Tuning a minibinder for a bacterial glutamate racemase

The target is glutamate racemase from a Gracilibacteria bacterium.

Target sequence: MRIGFFDSGLGGQVVMAEFQKEFPEIEMILEMDSANAPYGHRSGDEIRMLTIAGVERLHARGADVVILACNTASVYALRHLQTEVFVGYHILGVTVPGAEAVVDGGYHRIGVLATDATVRSRMYRERVNILDDSIIVEEISAPGLVPLIEAGIISGPEIDTLLREYLAQFSPDIEALVLGCTHYPLISDSIEHIWMELYDKKIPDLIDPGEEAAMKFRGWMEKKGY

Starting binder sequence: NYKEEMRELFLDFLKAFIEFQRKGGDDEESLEDLEEAFEKFYDAYQEYKDSSSEYETRLSKAALYMFLEAAGAGNPELLAYFMSQ

All structures and binding changes here are a computer model's predictions, not experimental observations.

The first mutant, Q21R/K61R, is predicted to bind far more weakly than the starting design, which remains the reference. Gln21, on the binder's first helix, rests against the target's loop residue Pro143, while Lys61, on its third helix, has no stable contact. The model cannot place the mutant reliably. A long, charged arginine may fit poorly beside Pro143, but either mutation could be responsible.

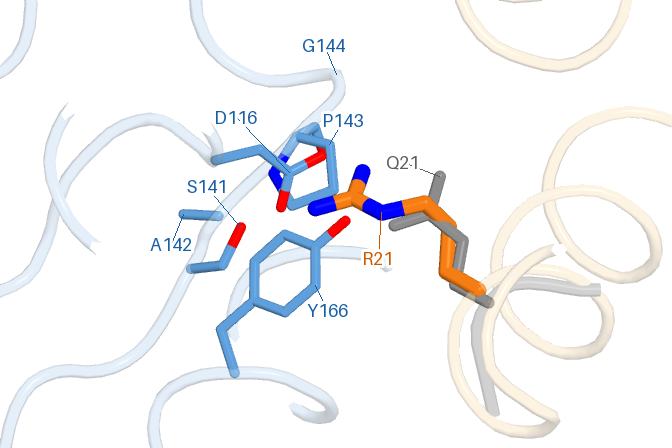
Q21R overlaid on the reference pose near target Pro143 and Gly144, with the old side chain gray, the new one orange and target residues blue. Throughout, dashed lines are the polar contacts of just the one model drawn; the text follows the consensus of the predictions, so the two can differ.

With R7A/S51N, predicted binding is improved, and this mutant becomes the reference. The binder's Arg7 only grazed the target's Pro157 and Glu158, and alanine makes no lasting contact. Position 51, on the second helix, stays off the interface as serine or asparagine. Removing a flexible side chain that contributes little may help, though the contacts do not explain the gain.

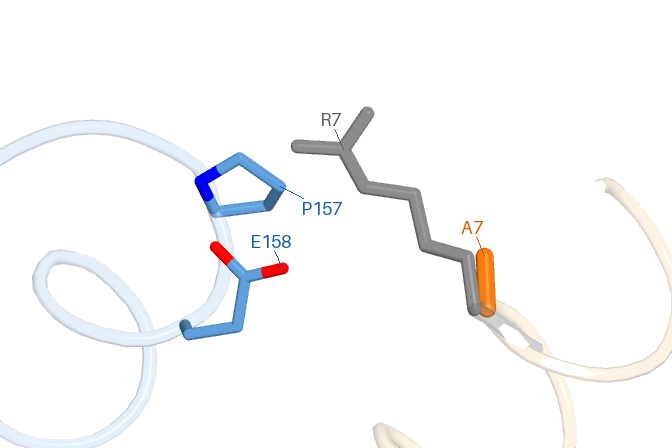
R7A beside target Pro157 and Glu158.

A7R/E69Q gives a poorer predicted binder and is dropped. The restored Arg7 forms a salt bridge with the target's Glu158, and the binder's Gln21 gains a hydrogen bond to the target's Tyr166. Position 69, on the third helix, loses its negative charge but still lies against the target's His41. Attractive new contacts evidently do not guarantee a better prediction, perhaps because exposed polar groups must give up water to form them.

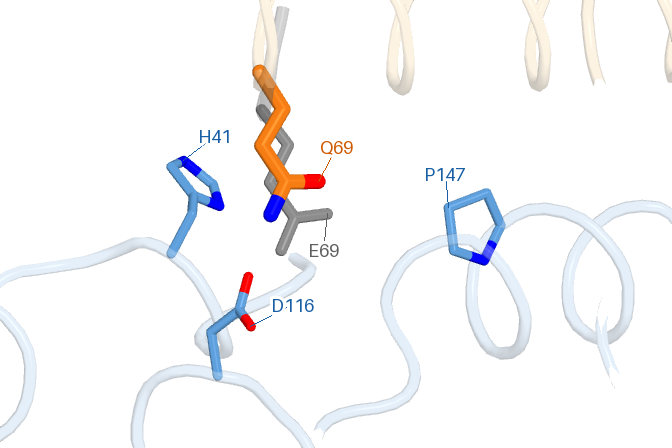
E69Q with target His41, Asp116 and Pro147.

The calculation strongly disfavors Q21R/E69Q. In the reference, the binder's Gln21 meets the target's Pro143 and its Glu69 meets His41; the mutant has no dependable docked structure. Both mutants containing Q21R have now lost their pose, which casts suspicion on that arginine without isolating it.

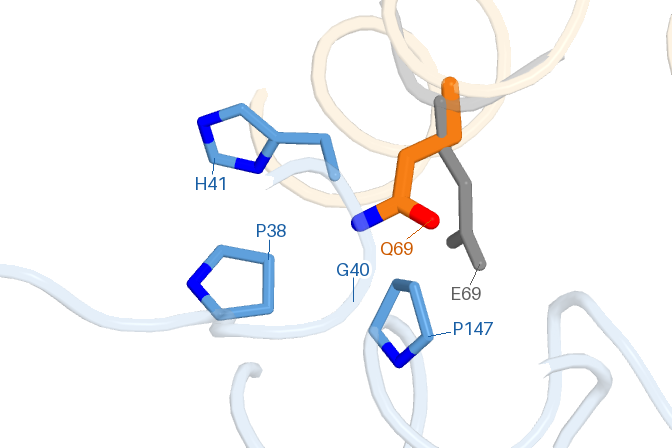
E69Q near target Pro38, Gly40, His41 and Pro147.

L14F/G74A is much less likely to bind, by the model. Leu14, on the binder's first helix, packs against the target's Glu158 and Thr161. Phenylalanine keeps these partners and reaches Leu162, while Ala74 brushes the target's His41. On the binder's third helix, Met66 gains the target's Leu148, and Glu69 gains Pro147 and a hydrogen bond to the Gly144 backbone. However, the binder's Phe10 loses Leu148 and Glu158, and its Leu11 loses Pro157. The larger ring may be levering that part of the first helix away from the target.

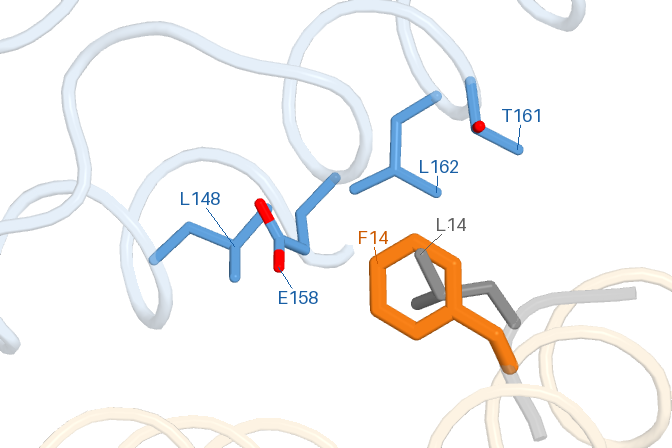
L14F among target Leu148, Glu158, Thr161 and Leu162.

Predicted binding is sharply reduced by Y55M/A62M. Both positions lie on the binder's third helix, where Tyr55 touches the target's Ile153 and hydrogen-bonds to Glu158, and Ala62 sits against Pro147 and Leu148. No reliable pose emerges for the mutant. Methionine cannot supply the tyrosine's hydroxyl, and it probably needs more room than the alanine's niche offers.

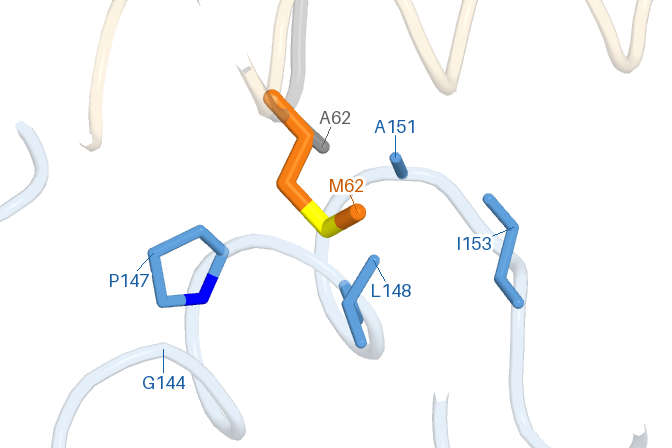
A62M overlaid on the reference pose near target Pro147, Leu148 and Ala151.

Y65E/G74A is a far poorer predicted binder. The binder's Tyr65 lies against the target's Pro38 and Pro147, whereas Gly74 has no steady partner. The model finds no convincing placement for this mutant. Aromatic rings pack well on prolines, so substituting a charged glutamate is the likelier source of trouble.

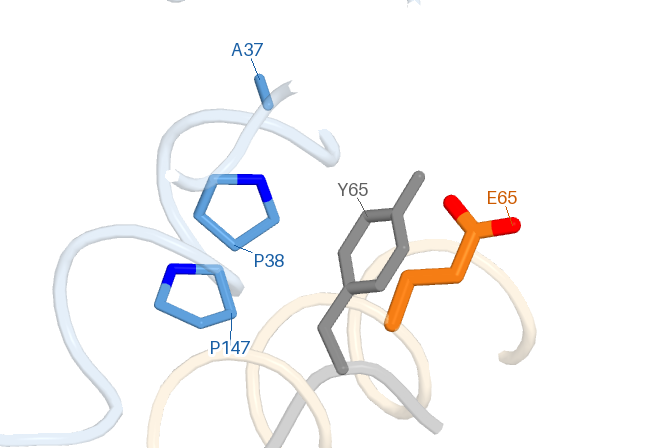
Y65E overlaid on the reference pose beside target Ala37, Pro38 and Pro147.

For R22Y/Y55S, predicted binding falls steeply. The binder's Arg22 formed a salt bridge with the target's Glu165, and its Tyr55 engaged Ile153 and Glu158. Neither replacement holds a contact, although the binder's Arg58 gains a hydrogen bond to the backbone of the target's Ala151. Tyrosine lacks arginine's positive charge, and serine's hydroxyl is presumably too close to the backbone to reach Glu158. Their separate costs are unknown.

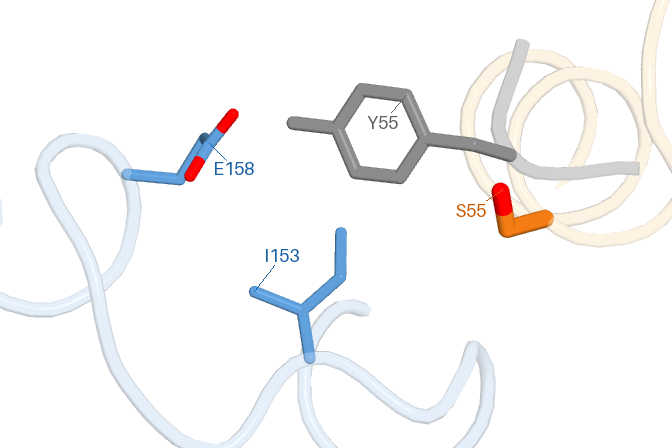
Y55S near target Ile153 and Glu158.

M66I/G74R is predicted to bind more tightly and becomes the new reference, retaining R7A/S51N. On the binder's third helix, Ile66 covers the target's Gly144 and Pro147 just as methionine did, and Arg74 makes no persistent contact. Elsewhere, the binder's Leu11 and Tyr55 gain packing against Glu158, and its Arg58 hydrogen-bonds to the target's Gly152 backbone. The stiffer isoleucine may seat the helix better, or replacing glycine may steady it; the pair cannot be separated.

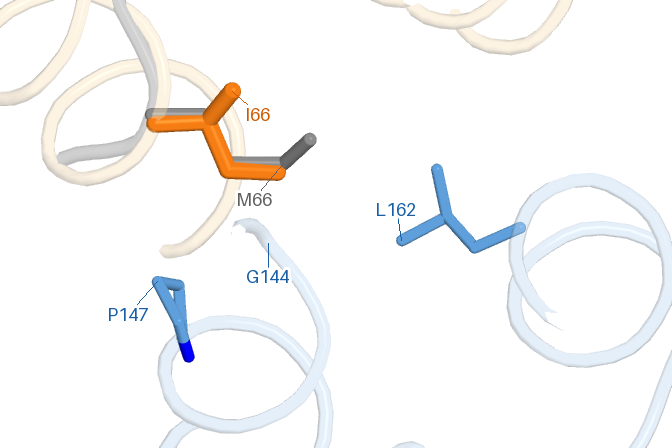
M66I with target Gly144, Pro147 and Leu162.

A7R/M83E greatly reduces predicted binding. The binder's Ala7 has no regular partner, and Met83, on its fourth helix, only skims the target's His41. The mutant cannot be docked with confidence, and such marginal contacts do not explain why. Arg7 has appeared in a disfavored mutant before, but a new charge at position 83 could also disturb the binder's own fold.

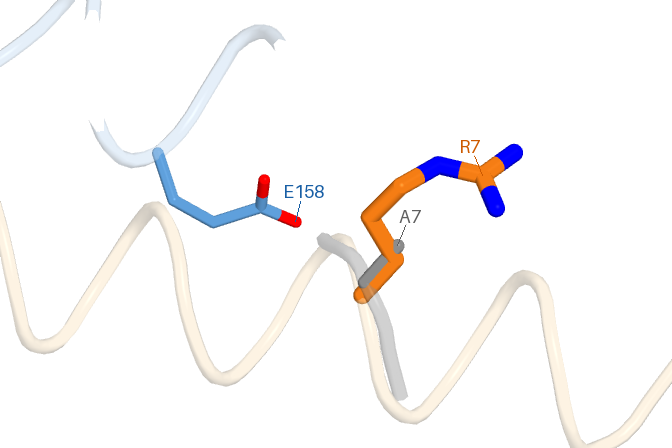
A7R overlaid on the reference pose near target Glu158.

Q46L/E69Q is less likely than the reference to bind, by the model. Position 46, on the binder's second helix, misses the target before and after. The binder's Glu69 lightly touches the target's Pro38, Gly40 and Pro147, while Gln69 settles against His41. The lost charge may matter, although the contacts offer no clear reason.

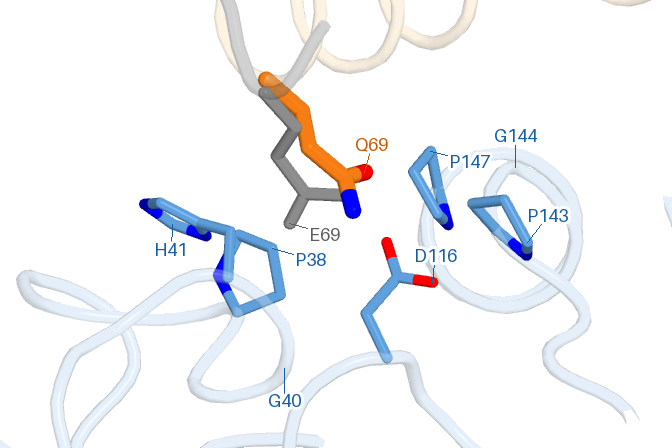
E69Q with target Pro38, Gly40, His41 and Pro147.

R22K/R58E is heavily disfavored by the calculation. The binder's Arg22 pairs with the target's Glu165, while Arg58 lies along Ala151, Gly152 and Ile153 and hydrogen-bonds to the Gly152 backbone. The mutant's position on the target is uncertain. Lysine preserves the charge at 22, so the reversal at 58 looks more damaging: glutamate cannot donate that hydrogen bond, and it brings negative charge to an already acidic surface.

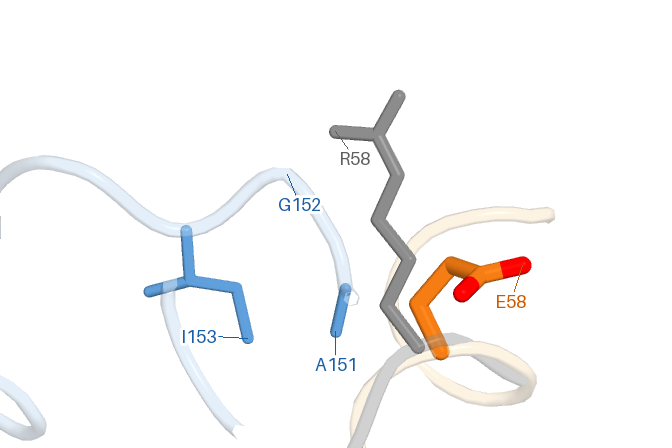
R58E beside target Ala151, Gly152 and Ile153.

F17G/L59Y is predicted to bind much more weakly. The binder's Phe17 spans the target's Pro143, Gly144 and Leu162, and its Leu59 leans on Glu158. The mutant yields no trustworthy pose. Glycine removes the whole ring and tends to loosen a helix, while tyrosine may crowd the leucine's space, so both mutations are plausible culprits.

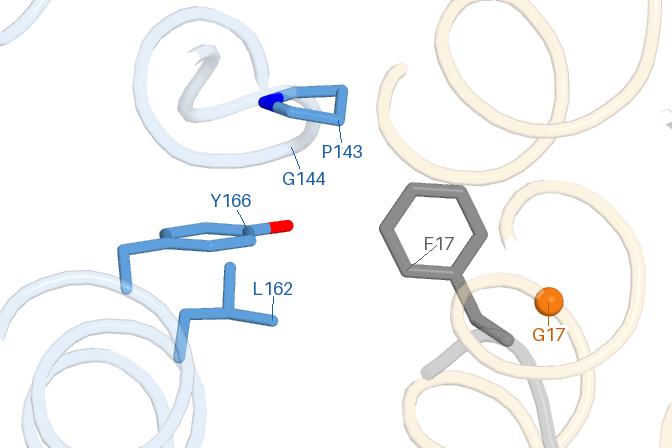
F17G overlaid on the reference pose near target Pro143, Gly144, Leu162 and Tyr166.

With E69Q/A73E, predicted binding is reduced. The binder's Gln69 again trades glutamate's faint contacts with the target's Pro38, Gly40 and Pro147 for packing on His41. Binder position 73 has no steady contact in either form. Every mutant carrying E69Q has been disfavored, whatever its companion, which suggests that glutamate is preferable here, although the mutation is never tested alone.

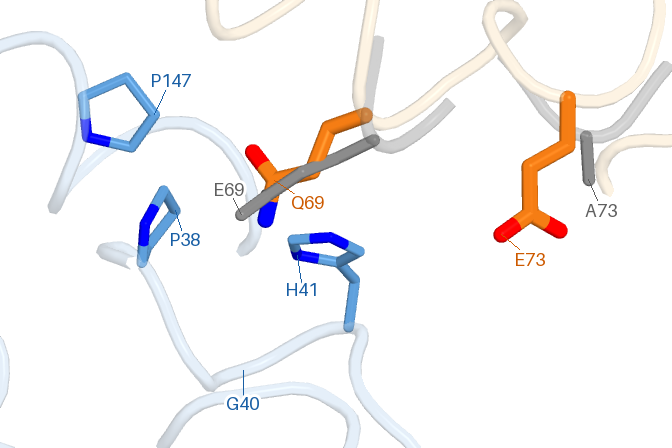
E69Q/A73E near target Pro38, Gly40, His41 and Pro147.

Y65E/E69S makes a much poorer predicted binder. It removes the binder's aromatic ring from the target's Pro38 and Pro147 and shortens the neighboring side chain at 69. As with the earlier Y65E mutant, no reliable complex is predicted, which strengthens the inference that the tyrosine helps anchor the third helix.

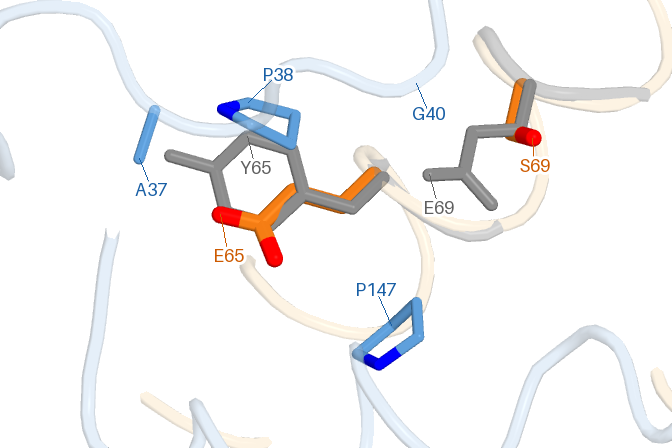
Y65E/E69S overlaid on the reference pose near target Ala37, Pro38, Gly40 and Pro147.

The best design overall carries R7A/S51N/M66I/G74R. It is a far better predicted binder than the starting design, and its interface is modelled with confidence.

Final binder sequence: NYKEEMAELFLDFLKAFIEFQRKGGDDEESLEDLEEAFEKFYDAYQEYKDNSSEYETRLSKAALYIFLEAAGARNPELLAYFMSQ

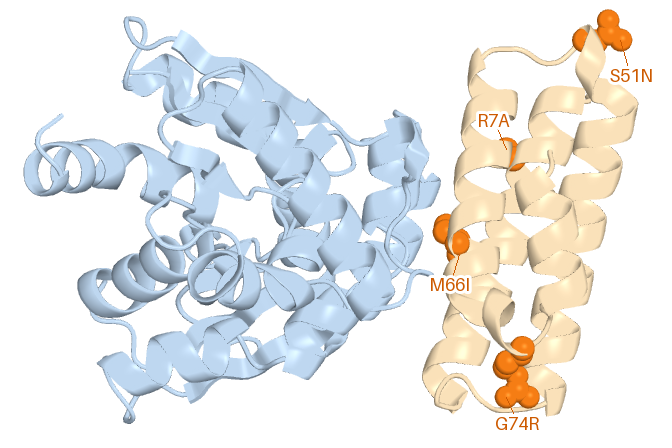
The final complex, with the target pale blue, the binder pale orange and the side chains that differ from the start shown as orange spheres.

Against this target, the predictions favor two helices bearing well-fitted, largely nonpolar side chains. On the binder's first helix, Phe10, Leu11, Leu14 and Ile18 cover the target's Leu148 and the helix from Pro157 to Glu165, while the ring of Phe17 and the neutral Gln21 meet the Pro143 loop. On the third, Leu59 lies against the target's Glu158, a small Ala62 against Leu148, an aromatic Tyr65 against Pro38 and Pro147, and a hydrophobic Ile66 against Gly144 and Pro147.

The favored polar contacts are a positive side chain at binder position 22 for the target's Glu165, a long-reaching tyrosine hydroxyl at 55 for Glu158, and an arginine at 58 for the Gly152 backbone. The predictions also lean toward keeping Glu69. They argue against arginine at binder positions 7 or 21, extra bulk at 14, 59 or 62, acids at 58 or 65, and losing the rings at 17 or 55. Because the mutations come in pairs, each single-position preference remains an inference.